# Minibinder design against a DUF4145 domain-containing protein from Nocardioides pocheonensis

Target sequence: MKVLLPVSALQLISYAHLVEELPAGDPYHLTDKQWHAKSLGTIGQLRNVLKVAGVDMSVPKHFARLAKVQADITDHSLPVPDALDCVVRLRNKVAHPKQKHAKNWTTEEWAETGFVATTMFNVAMLWWLNYDERYLGKTSEYRGAGDSIYVPWHNP

Starting binder sequence: MSFEFFDQGMEILQRVLDRSERRSSDSSDPSSPEPKKIRKKIEFVLRILLYLKKIEKEYQKKA

All structures and outcomes here were computed, and none was measured.

1. F6M+V45E was predicted to bind the target much worse. Binder F6, in helix 1, had touched target L5, and V45, in helix 2, had rested against target M125, W128 and L129. The mutant could not be placed reliably. Burying a charge in that hydrophobic patch was probably costly, though F6M may have contributed.

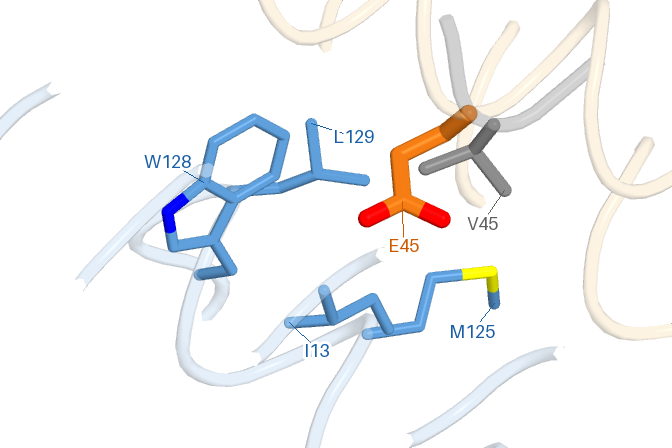
V45E near target M125, W128 and L129, with the old side chain gray, the new one orange and target residues blue. Only one of the repeated predictions is pictured each time, with dashes for its possible hydrogen bonds; the description keeps to bonds found in a majority of the models.

2. After I48P+E56V+Y59N, the binder was predicted to bind more loosely. In helix 2, binder I48 had contacted target A9 and L12, E56 target M1 and L5, and Y59 target M1. No dependable pose emerged. Proline lacks a backbone hydrogen-bond donor and may have distorted the helix.

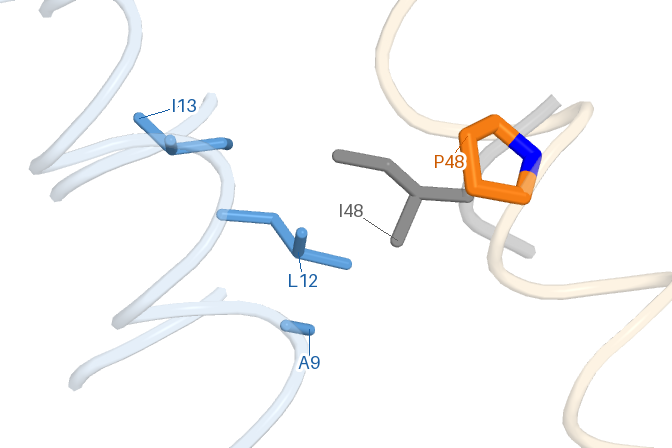
I48P, overlaid on the reference pose, near target A9, L12 and I13.

3. F5L+I48T weakened the predicted interaction. Binder F5, in helix 1, had spanned target L5, P6, T118 and F121. The new pose was uncertain, but both changes shrank hydrophobic side chains and plausibly left those surfaces poorly covered.

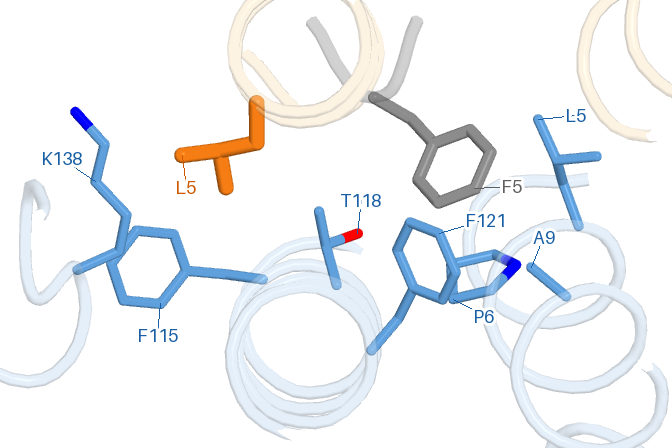
F5L near target L5, P6, T118 and F121.

4. E4I+E11A was neutral for predicted binding. In helix 1, binder position 4 made no lasting contact in either form, and E11 had only grazed target L136. Small gains and losses elsewhere apparently balanced, and the starting design remained the reference.

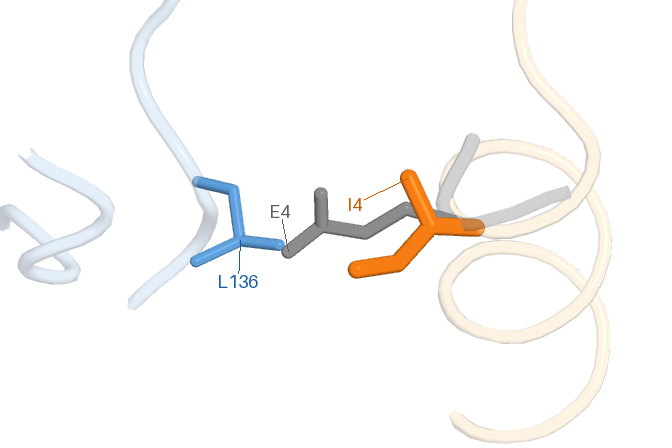
E4I, with the old binder overlaid on the new pose, and target L136.

5. The R19V+R23T+K41I mutant was predicted to bind far worse. Binder R19 and R23, in helix 1, had formed salt bridges with target D132. K41, in helix 2, had paired with target E21, lain against target W128 and hydrogen-bonded to its backbone. The replacements could make none of those salt bridges, which may explain why no reliable pose was found.

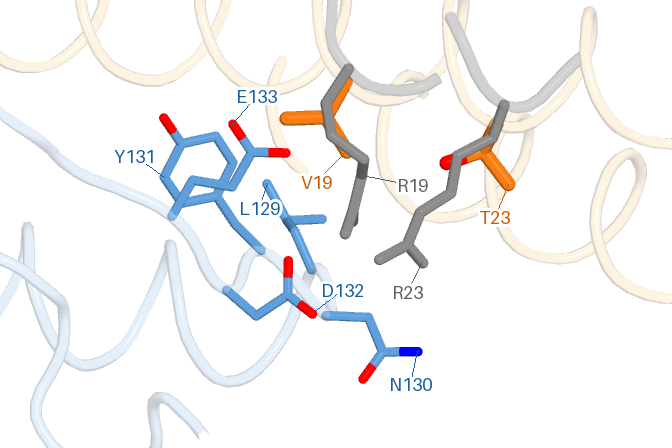
R19V and R23T, overlaid on the reference pose, near target Y131, D132 and E133.

6. With R19Y+I38T, the binder was expected to bind tighter. Binder Y19 lay along the target loop at Y131, D132 and E133, while T38, in helix 2, only skimmed target N130, which I38 had contacted. Both binder salt bridges to target D132 disappeared, suggesting that a broad ring suited this loop at least as well as a charge. Both changes entered the reference.

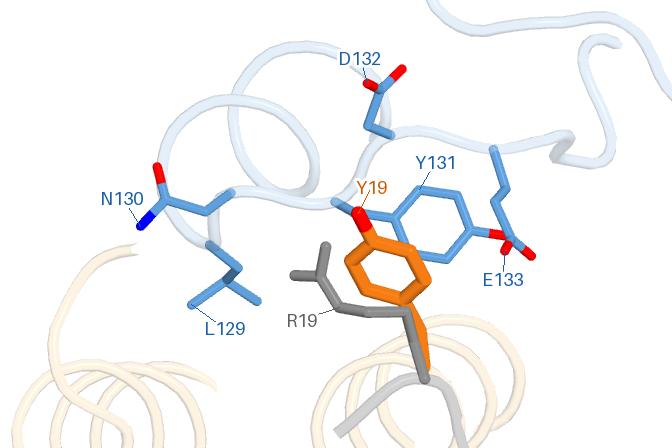
R19Y beside target Y131, D132 and E133.

7. F6M+E11A+K37V weakened the modelled interaction. Binder M6 kept little of the F6 contact with target L5, and V37, in helix 2, lost the salt bridge from K37 to target E21. Since E11A had appeared in a neutral mutant, those two losses were the likelier causes.

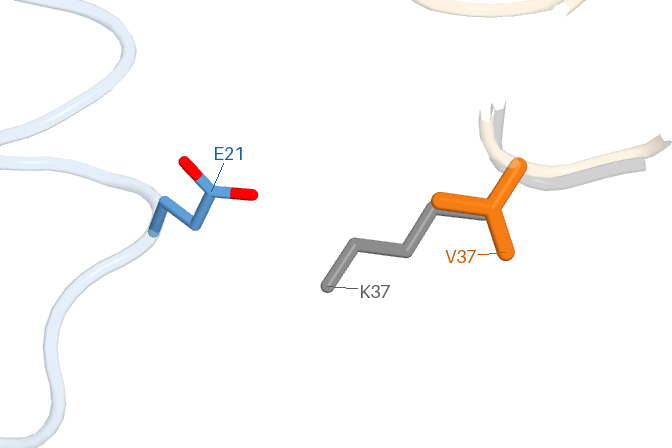
K37V near target E21.

8. L13Y+K41T+L49M was strongly unfavorable for predicted binding. Binder L13, in helix 1, had touched target M125, and L49, in helix 2, target F121. The mutant had no trustworthy pose. Threonine at binder position 41 was uncharged and probably too short to reach target E21, though reshaping the two hydrophobic contacts may also have hurt.

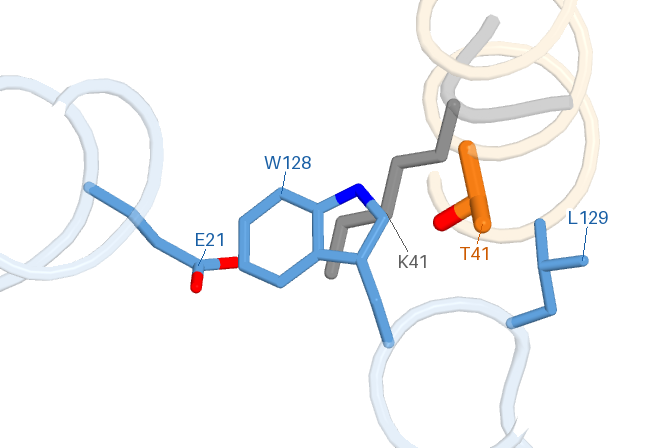
K41T near target E21, W128 and L129.

9. The F5R+R15M+E56V mutant was expected to bind worse. Binder R5 kept only target T118 from the patch F5 had covered, and V56 hardly reached target L5. M15, in helix 1, retained target Y131 and added Y135, apparently too little to offset swapping an aromatic ring for a charge.

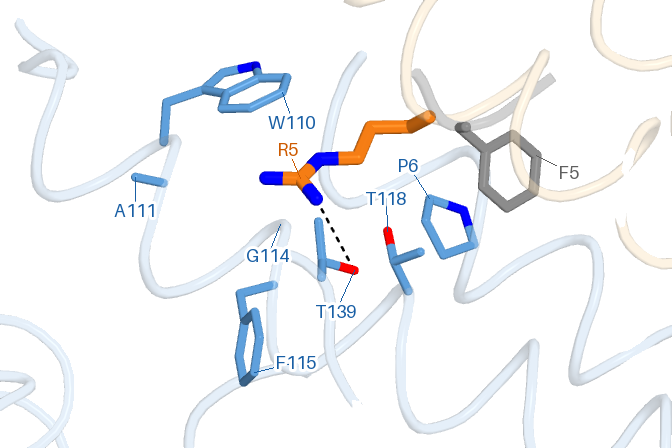
F5R near target P6, F115 and T118.

10. After S2D+I12L+V16A, all in helix 1, the binder was predicted to hold on more tightly. Binder L12 kept target N122 and L126 and exchanged M125 for Y135, A16 still met target L129 and Y131, and D2 had no lasting contact. Binder R15 gained a hydrogen bond to the backbone of target R134. The reshaped helix face may have seated better, though no change was isolated. This mutant became the reference.

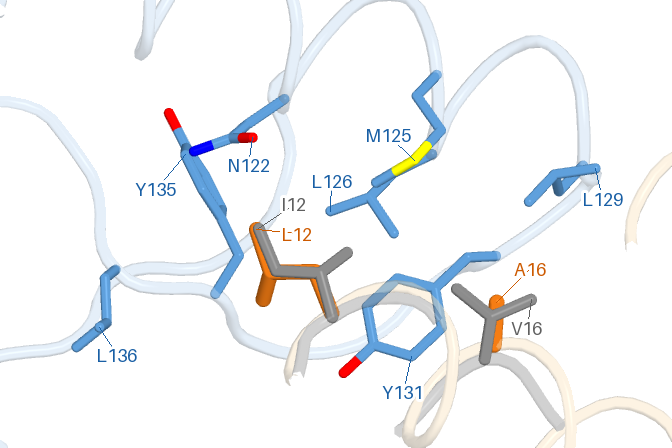
I12L and V16A near target N122, L126, L129, Y131 and Y135.

11. D2L+R23Q left the predicted interaction about the same. Binder L2 picked up target K2, Q23 lost a marginal contact with target N130, and binder E56 left target M1. These peripheral contacts seemed to matter little, and the reference stood.

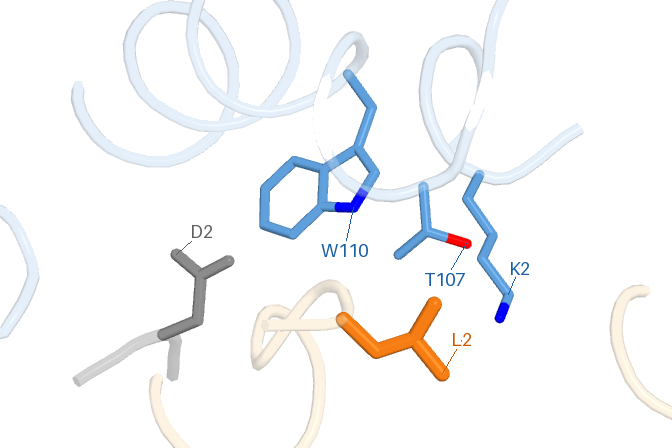
D2L, with the old binder overlaid on the new pose, near target K2, T107 and W110.

12. P35V+K37R+K41R, all in helix 2, was favorable for predicted binding. Binder R41 kept the lysine's contacts with target E21 and W128, R37 only brushed target E21, and V35 stayed off the target. Binder T38 gained a hydrogen bond to target N130, and D2 a contact with target K2. Arginine's broad charged group may have suited its site, or removing proline may have steadied the helix. All three changes joined the reference.

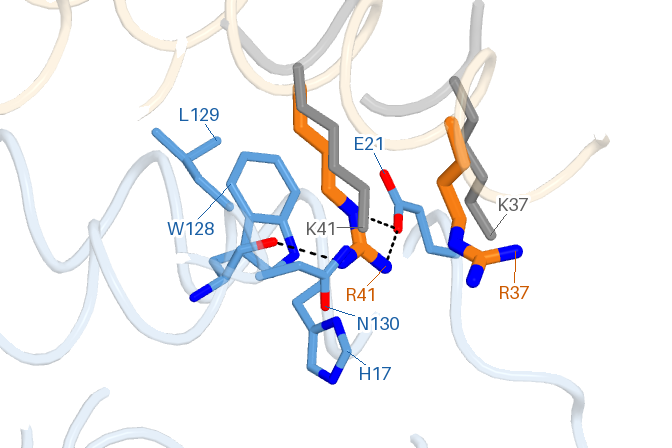
K41R and K37R near target E21 and W128.

13. The Q8E+K40R+I55M mutant was predicted to bind about as well as the reference, which was kept. In helix 1, binder Q8 had hydrogen-bonded to target N122, whereas E8 touched target L136 and formed a salt bridge with target K138, apparently an even trade. In helix 2, R40 just reached target E21 and M55 made no lasting contact.

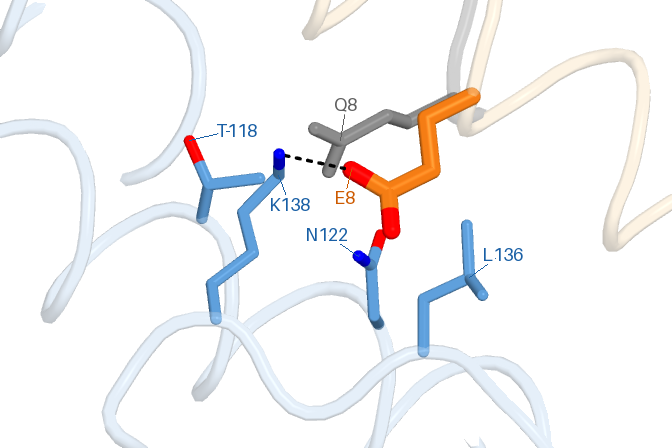
Q8E near target N122, L136 and K138.

14. After L12K+R23H+T38S, the binder was expected to bind much more loosely. Binder L12 had sat against target N122, M125 and L126, and T38 had hydrogen-bonded to target N130, but none of the new residues held a contact. The pose shifted, and binder F5 left target L5 and P6. A charge facing that largely hydrophobic surface was the likeliest cause.

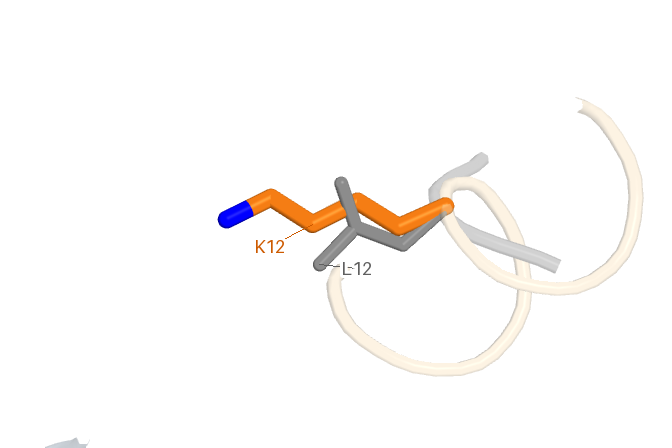
L12K, with the old binder overlaid on the new pose and no target residue near enough to draw.

15. Q8E+K40R left modelled binding essentially unchanged. Binder E8 again traded the hydrogen bond to target N122 for the salt bridge to target K138, and R40 stayed clear of the target. The match with mutant 13 suggested that I55M had mattered little. The reference was retained.

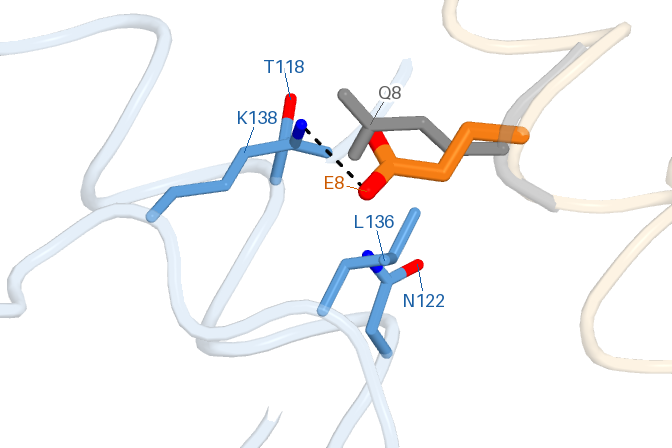
Q8E with target T118, N122, L136 and K138.

16. R41E+I48K+E56M was highly unfavorable for predicted binding. No reliable pose was obtained. Binder E41 would have faced the like charge of target E21, and K48 would have brought a charge against target A9 and L12. Either could explain the drop, and E56M also altered the contact with target M1.

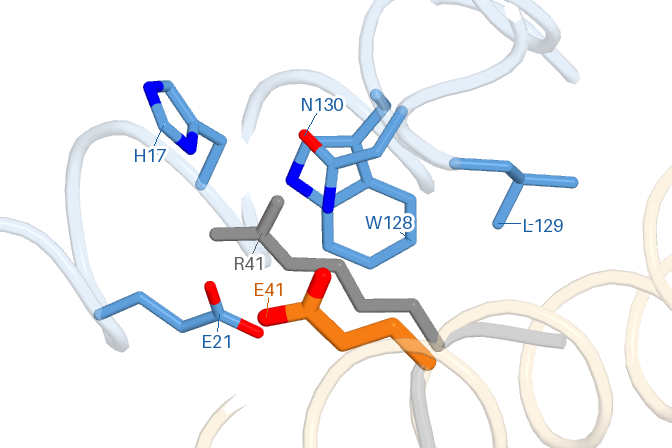
R41E, overlaid on the reference pose, near target E21 and W128.

17. The M1F+F5A mutant was predicted to bind worse. Binder position 1, ahead of helix 1, stayed off the target, while A5 kept target T118 but lost L5, P6 and F121. Binder F6 also lost target L5. Alanine was presumably too small to replace the ring.

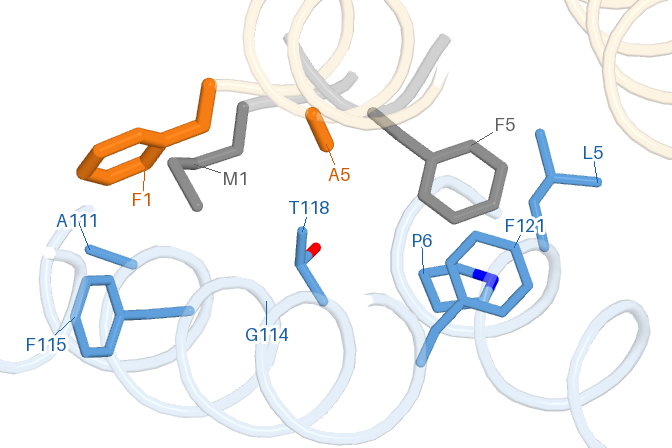
F5A and M1F near target L5, P6, T118 and F121.

18. With M1Y+I48Y, the binder was predicted to bind less tightly. Binder Y1 gained target K2 and Y142, and Y48 still met target A9 and L12. However, binder L12 lost target M125, and V45 lost target L129. The bulkier residue at position 48 may have pushed the central contacts apart.

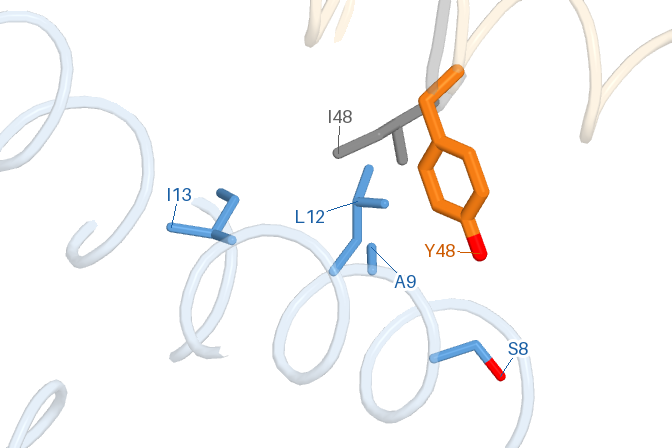
I48Y near target A9, L12 and I13.

19. R23N+T38N+I42K had little effect on the predicted interaction. Binder N38 preserved the hydrogen bond to target N130, and N23 lost only a faint contact there. In helix 2, K42 touched target L129 less than I42 had. These positions seemed tolerant, and the reference stayed.

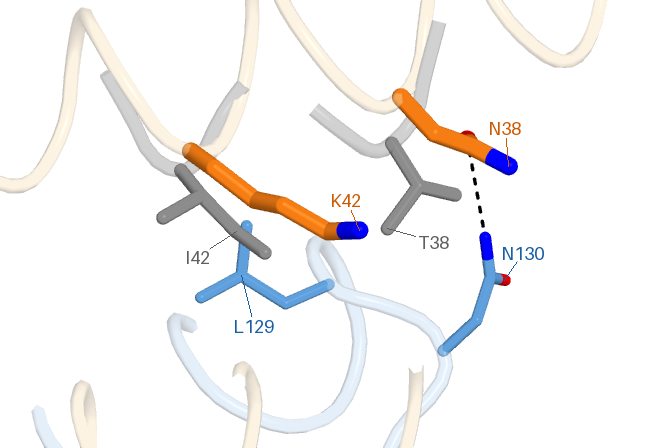
T38N and I42K near target L129 and N130.

The best design was mutant 12, which carried S2D+I12L+V16A+R19Y+P35V+K37R+I38T+K41R. It was predicted to bind far better than the starting design, with a confidently modelled interface.

Final binder sequence: MDFEFFDQGMELLQRALDYSERRSSDSSDPSSPEVKRTRKRIEFVLRILLYLKKIEKEYQKKA

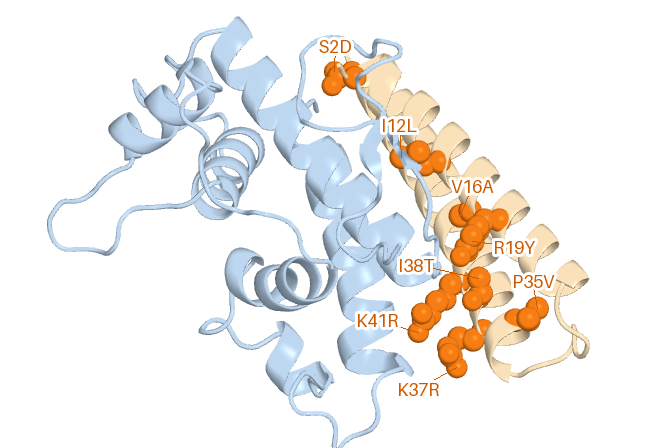
The final complex, with the target pale blue, the binder pale orange and side chains that differ from the start as orange spheres.

For this target, the predictions favored a hydrophobic face spread over both binder helices. Binder F5 covered target L5, P6, T118 and F121, L12 met target M125 and L126, V45 met target M125, W128 and L129, and I48 met target A9 and L12. Binder F44, L49 and L52 extended that face. The preferred side chains were phenylalanine at binder position 5 and medium-sized aliphatic ones at 12, 45 and 48.

Around that face, the predictions favored a long, positive side chain at binder position 41, reaching target E21 and the W128 backbone. The improved designs also had tyrosine at 19 along target Y131 to E133, alanine at 16, and a hydrogen-bonding residue at 38 beside target N130. Binder positions 2, 4, 8, 11, 23, 40, 42 and 55 tolerated change in neutral mutants.

The predictions disfavored charges at binder positions 5, 12, 45 and 48, smaller residues at 5, proline, threonine or tyrosine at 48, and loss of the positive charge at 41. Because every mutant combined changes, these single-position preferences remain inferences.